Editing a minibinder against a Streptomyces acyl carrier protein

The target is an acyl carrier protein from Streptomyces.

Target sequence: MSAQDLDPRTLDAMVKEILALRLRVAPDQLSDAFTLEDLGMDSLLLAESLTALETRFDVVIDPVRFAERLTPSLSLGALISELAAQIGAAR

Starting binder sequence: MSRAEREFRRLFDALRELRRRGGSRPDAIRIRYFILVAFGIAEQYKRSGERDERVLEILRRLRDLVEDILRRRGDPEILRLARRVFREVL

This is the structural model for those sequences.
């Protein structure tokens, strides 16, 4: 495992890139302050995004742990932090 | 077509396709998440109090599909949960 794989900023960036791909936007056009509603992130799009993350990192993501926070008003930054934390902990 | 009917049809079509093509690891992961989405949407529909027969018809088809998928996967705990969720809404 390289030092870059242990860097929290690198993991957050990788998660953001995968989410941006599913949203069909460039990562630099995503503000962490955008809500899931602003982004058009519905349940099926989120499910595809979780699939991509589990496949990429070979981990299990448990959406039940944060299901109550998965509201249309949740910020992109909060979503990225939660996903990165789960991926980092599961490695 | 109502919003609920559209959502359940979209989900039904996605799960039916995954059952047909099956087998890959990403598809197995998709199936798990799409089943969780089905539970959430069914619970939301129950809370709405609406009883549109067209929605209930697609929901019965979705129940049958989800239970078939879960039975084939050997997920008895999730299968029991699915039966409870759909019984409460139907």
């Amino acid at each position: 495992m390289s030092a870059q794989d242990l860097d929290p900023r690198t993991l957050d960036a990788m998660v953001k890139e995968i989410l941006a791909l599913r949203l069909r936007v460039a990562p630099d056009q995503l503000s962490d302050a955008f809500t899931l509603e602003d982004l058009g992130m519905d349940s099926l799009l989120l499910a595809e995004s979780l699939t991509a993350l589990e496949t990429r990192f070979d981990v299990v993501i448990d959406p039940v742990r944060f299901a109550e926070r998965l509201t249309p008003s949740l910020s992109l930054g909060a979503l990225i932090s939660e996903l990165a934390a789960q991926i980092g902990a599961a490695r | 077509m109502s919003r609920a009917e559209r959502e359940f049809r979209r989900l039904f079509d996605a799960l039916r396709e995954l059952r047909r093509r099956g087998g890959s690891r990403p598809d197995a992961i998709r199936i798990r998440y799409f089943i969780l989405v089905a539970f959430g949407i069914a619970e939301q529909y129950k809370r709405s109090g609406e009883r549109d027969e067209r929605v209930l018809e697609i929901l019965r088809r979705l129940r049958d599909l989800v239970e078939d998928i879960l039975r084939r996967r050997g997920d008895p705990e999730i299968l029991r949960l699915a039966r409870r969720v759909f019984r409460e809404v139907l």

All structures and binding outcomes here come from computed models of the complex, not from measurements.

1. Q: What does I29A, in the binder's second helix, do to the starting design? A: Predicted binding is sharply reduced. I29 rests against target T51 and E54, whereas the alanine variant cannot be placed reliably on the target. A methyl group is probably too small to cover this patch. I29 stays.

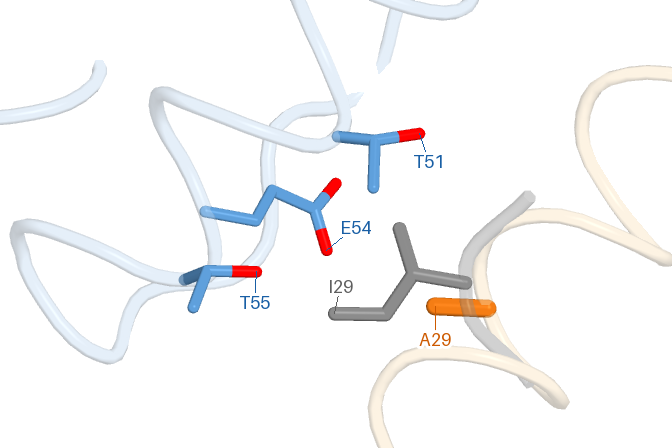
I29A laid onto the earlier pose, with the old side chain gray, the new one orange and target T51, E54 and T55 blue. These views use one predicted model apiece and draw its polar contacts as dashes; the discussion ignores those that don't recur across predictions.

2. Q: How does E53P, in the binder's third helix, fare? A: It outperforms the starting design in silico. Neither side chain keeps contact with the target, but the pose shifts: binder E7 gains hydrogen bonds to the side chain and backbone of target S43, and binder Y33 meets target T51. Proline restricts the backbone and may act indirectly through the binder's shape. E53P is carried forward.

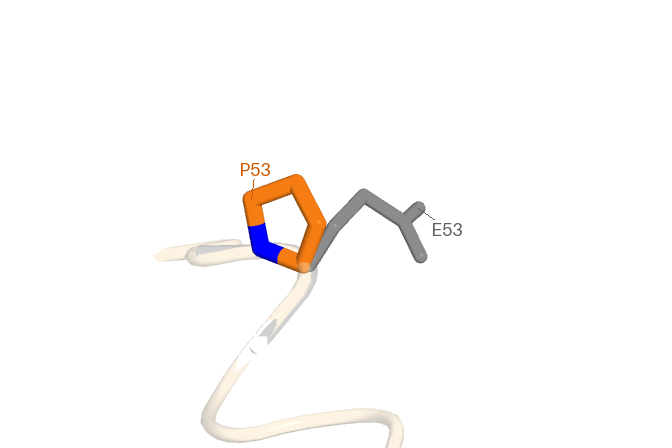
E53P, with the old binder laid onto the new pose and no target residue close enough to draw.

3. Q: What follows from P26E, near the start of the binder's second helix? A: Predicted affinity rises. Glutamate grazes target T51, as proline does, and also T55, while binder L11 gains contact with target L44. A negative charge often stabilizes the start of a helix, which may matter more here than the faint direct contacts. P26E joins the best design so far.

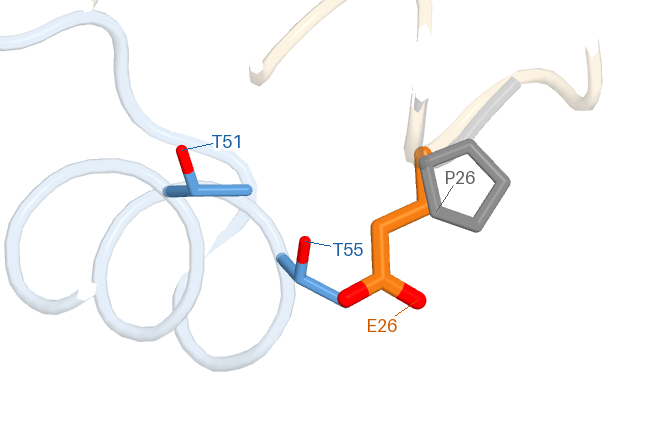
P26E beside target T51 and T55.

4. Q: Does D52S, in a binder loop, make a difference? A: It is predicted to be very harmful. Neither residue steadily touches the target, although binder V37 loses its contact with target A47. The contacts do little to explain so large an effect; aspartate may help shape the loop. D52 is kept.

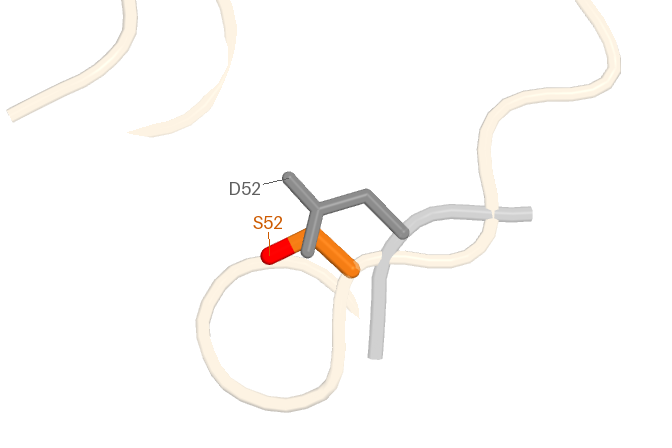
D52S, with no target residue near enough to show.

5. Q: What happens with E26Q, which swaps an acid for an amide in the binder's second helix? A: Predicted affinity falls steeply. Both residues only brush target T51 and T55. Elsewhere, binder L11 trades target L44 for S43, and binder E7 and V37 gain contact with target D42 and L46, respectively. Since glutamine is similar in size, the missing charge is a plausible cause. E26 remains.

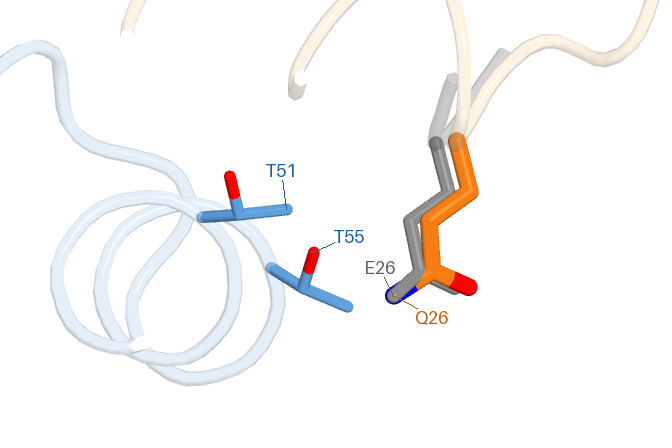
E26Q with target T51 and T55.

6. Q: How does the design respond to Y33F, in the binder's second helix? A: It underperforms in silico by a wide margin. The ring still lies against target A47, L50, T51, E54, I61 and P63, but the hydrogen bonds to E54 and the I61 backbone disappear. Binder L11 also leaves target L44. The tyrosine hydroxyl appears to anchor the ring by pairing with polar groups around it, and Y33 is retained.

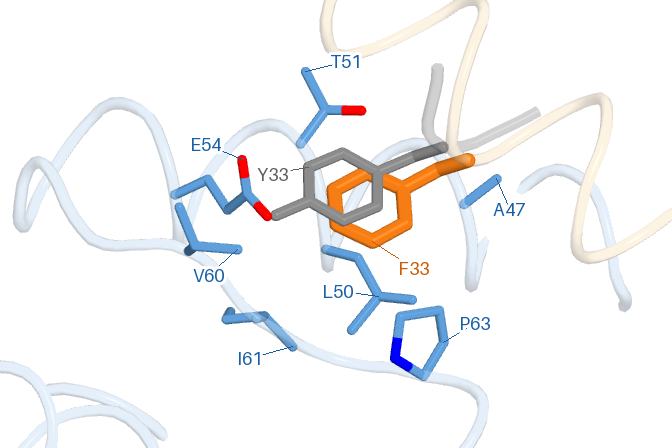
Y33F among target A47, L50, T51, E54, I61 and P63.

7. Q: What is the effect of E26L, early in the binder's second helix? A: Predicted binding is greatly reduced. Glutamate lightly touches target T51 and T55; with leucine, no dependable arrangement of the complex emerges. Proline, glutamine and leucine all trail glutamate, consistent with a preference for negative charge. The edit is dropped.

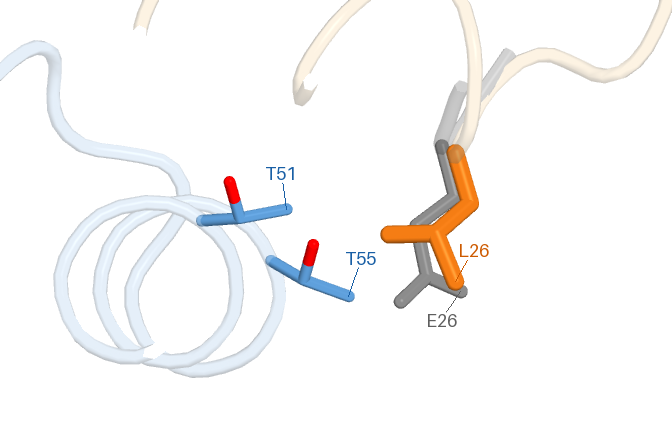
E26L laid onto the earlier pose, near target T51 and T55.

8. Q: How does I29L, an exchange of isomers in the binder's second helix, compare with the best design so far? A: It heavily underperforms in silico. Leucine keeps the contact with target E54 but gives up T51. Binder R10 and L11 also stop packing against target L44, as does binder R30 against target E48. Isoleucine's branch near the backbone seems to provide a fit that hydrophobicity alone cannot. I29 stays.

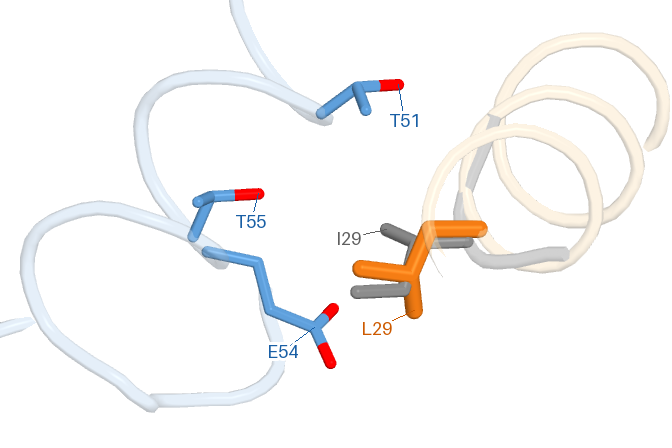
I29L facing target T51, E54 and T55.

9. Q: What comes of L11R, in the binder's first helix? A: The edit is predicted to be severely harmful. Leucine makes a hydrophobic contact with target L44, and the arginine variant yields no trustworthy binding pose. A long, charged side chain probably suits this nonpolar spot poorly. L11 is kept.

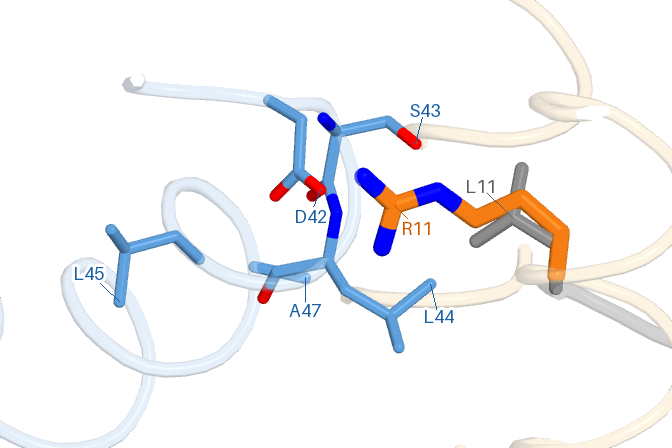
L11R laid onto the earlier pose, with target D42, S43, L44, L45 and A47.

10. Q: Where does I41L, in the binder's second helix, leave the design? A: Predicted binding is improved. Isoleucine sits against target S43, while leucine only skims it, and binder V37 gains contact with target L46. Easing the contact at S43 may let the neighbouring helical turn settle closer. I41L is carried forward.

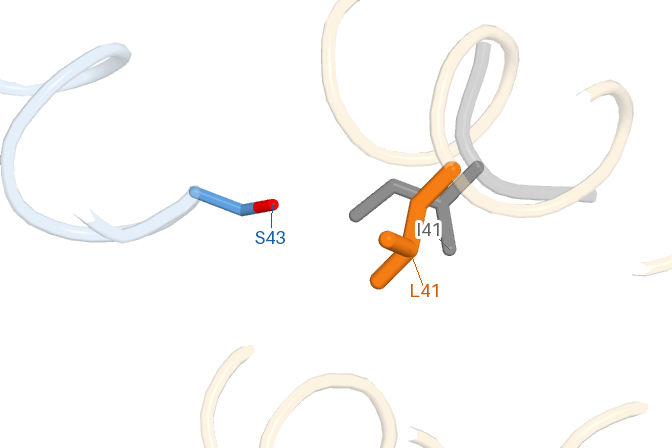
I41L next to target S43.

11. Q: What about L41F at the same binder position? A: Predicted affinity falls sharply. Phenylalanine replaces leucine's light touch on target S43 with fuller contact. Both isoleucine and phenylalanine lean on this small polar residue and both trail leucine, suggesting that crowding it is unfavorable. L41 remains.

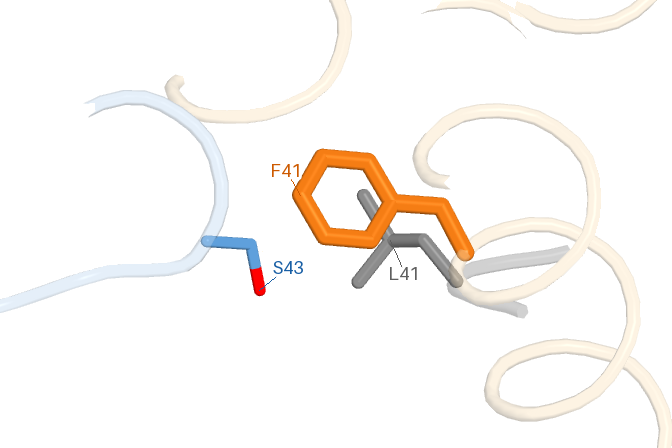
L41F near target S43, with the old binder laid onto the new pose.

12. Q: How does L36D, midway along the binder's second helix, turn out? A: Predicted binding is strongly reduced. Aspartate still meets target P63, as leucine does, but binder V37 loses target L46. A proline ring offers a carboxylate no hydrogen bond donor, so the likely cost is a partly buried, unpaired charge. L36 is retained.

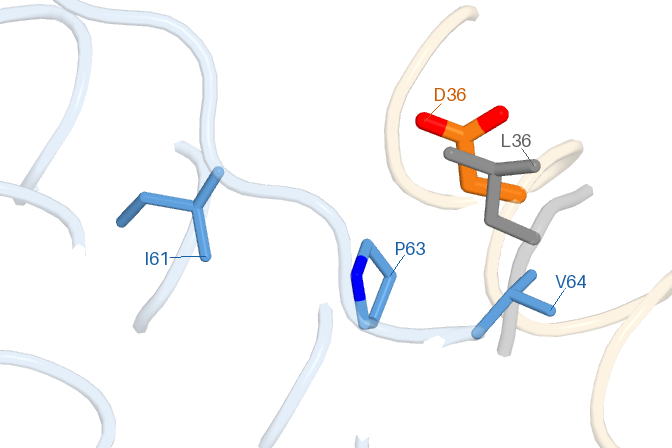
L36D with target I61, P63 and V64.

13. Q: What does Y33F do now that the binder's second helix carries L41? A: It is again predicted to be very harmful. The ring keeps its neighbours but loses the hydrogen bonds to target E54 and the I61 backbone, and binder V37 parts from target L46. The loss shared with step 6 is the hydrogen bonding, which strengthens the case for the hydroxyl. Y33 stays.

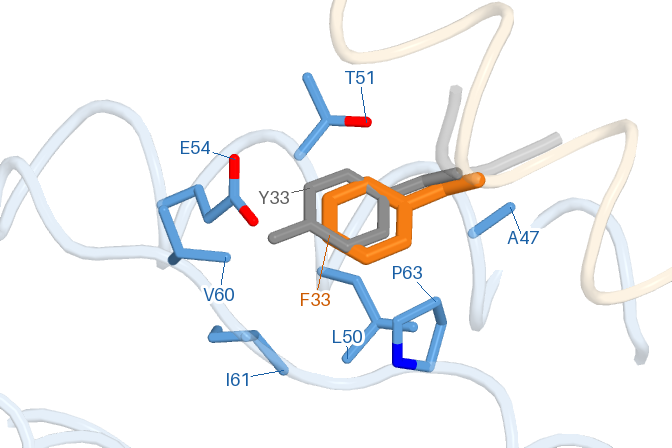
Y33F surrounded by target A47, L50, T51, E54, I61 and P63.

14. Q: What results from F34I, in the binder's second helix? A: It outperforms the best design so far in silico. Isoleucine keeps phenylalanine's contacts with target L44 and A47 but not E48. Binder E7 now packs against target D42, binder A14 reaches target L44, and binder Q44 gains a hydrogen bond to the backbone of target A67. The smaller hydrophobic side chain may let both helices sit more snugly. F34I is adopted.

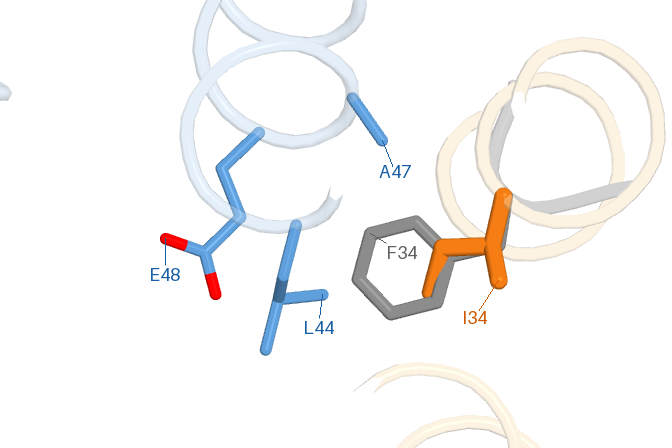
F34I beside target L44, A47 and E48.

15. Q: How does E26L fare with I34 present in the same binder helix? A: Predicted affinity again falls a long way. Leucine grazes target T51 and T55 just as glutamate does, and a close approach of like charges between binder E7 and target D42 disappears. These contacts do not explain the loss, though a role for glutamate within the helix still fits. E26 is kept.

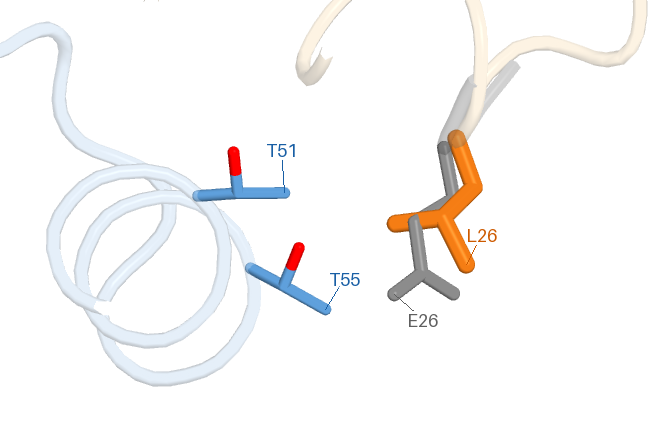
E26L alongside target T51 and T55.

16. Q: What does L11S, in the binder's first helix, change? A: Predicted binding is reduced. Leucine lies against target S43 and L44, whereas serine only just reaches S43. Binder L41 also comes into fuller contact with that target serine. Together with step 9, this suggests that position 11 needs a nonpolar side chain large enough to cover target L44. L11 remains.

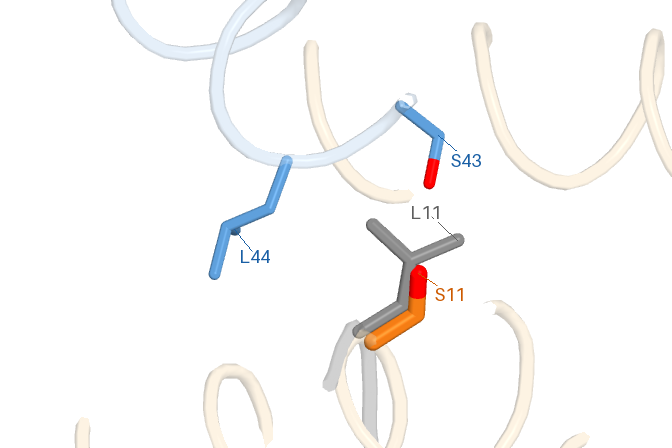
L11S with target S43 and L44.

17. Q: What is predicted for I29Q, in the binder's second helix? A: It substantially underperforms in silico. Glutamine exchanges packing against target T51 and E54 for hydrogen bonds to E54 and T55, and binder E7 no longer holds its charge close to target D42. Surface hydrogen bonds compete with water and probably cannot repay the lost nonpolar fit. I29 is retained.

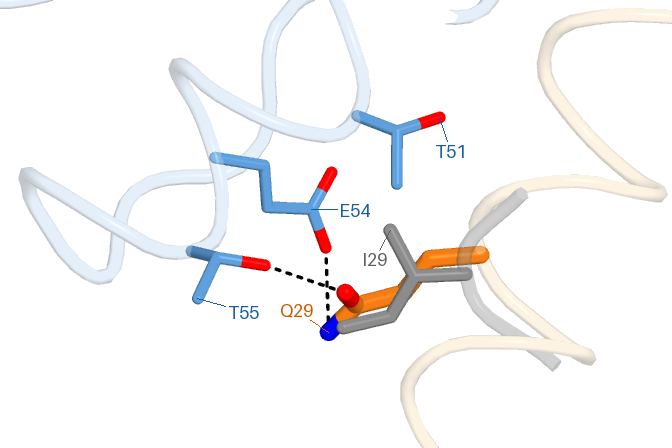
I29Q opposite target T51, E54 and T55.

18. Q: How does Q44N, late in the binder's second helix, affect the design? A: Predicted binding is essentially unchanged. Asparagine preserves glutamine's hydrogen bonds to the backbone of target A67 and L70, so either amide seems to serve. Added packing of binder V37 against target P63 and binder R47 against target E68 brings no clear gain. The binder keeps Q44.

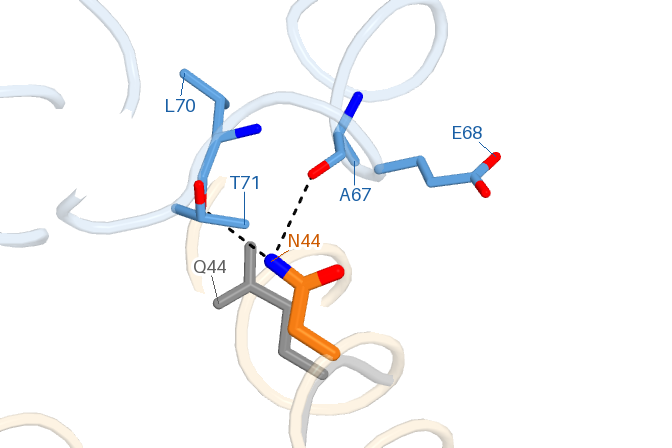
Q44N near target A67, E68, L70 and T71.

19. Q: What follows from R25S, at the start of the binder's second helix? A: It is predicted to be harmless, with no clear benefit. R25 forms a salt bridge with target D58 in the starting design but hardly reaches it in the best design so far, and serine makes no lasting contact. There is apparently little left to lose. The edit is not carried forward.

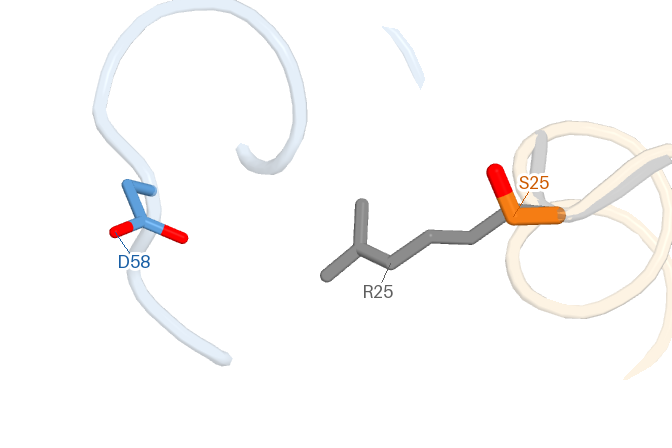
R25S with target D58.

The best design overall carries P26E + F34I + I41L + E53P. It far outperforms the start in silico, and its interface is predicted with confidence.

Final binder sequence: MSRAEREFRRLFDALRELRRRGGSREDAIRIRYIILVAFGLAEQYKRSGERDPRVLEILRRLRDLVEDILRRRGDPEILRLARRVFREVL

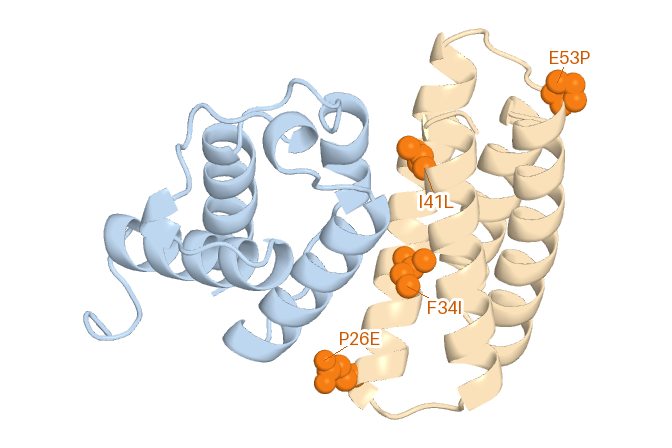
The final complex, with the target pale blue, the binder pale orange and side chains that differ from the start as orange spheres.

For this target, the predictions favor a closely fitted hydrophobic face built around binder Y33, whose ring lies among target A47, L50, T51 and P63 and whose hydroxyl bonds to target E54 and the I61 backbone. Around it, they favor binder I29 against target T51 and E54, binder L11 against target S43 and L44, and binder L36 against target P63. Isoleucine is preferred to phenylalanine at binder position 34, and a lightly touching leucine at 41. Either glutamine or asparagine at binder position 44 can reach the target backbone.

The model also places binder A14 and V37 in the nonpolar face, bonds binder E7 to target S43, and pairs binder R10, R32 and R47 with target D42, E54 and E68, respectively, though no edit tests these positions. Binder E26, D52 and P53 are favored despite little or no target contact, perhaps because they support the fold, while position 25 tolerates serine.

The predictions disfavor removing the hydroxyl from binder Y33, shrinking or reshaping I29, putting polar or charged side chains at 11, 29 or 36, placing an aromatic ring at 41, and replacing the acids at 26 or 52 with neutral residues.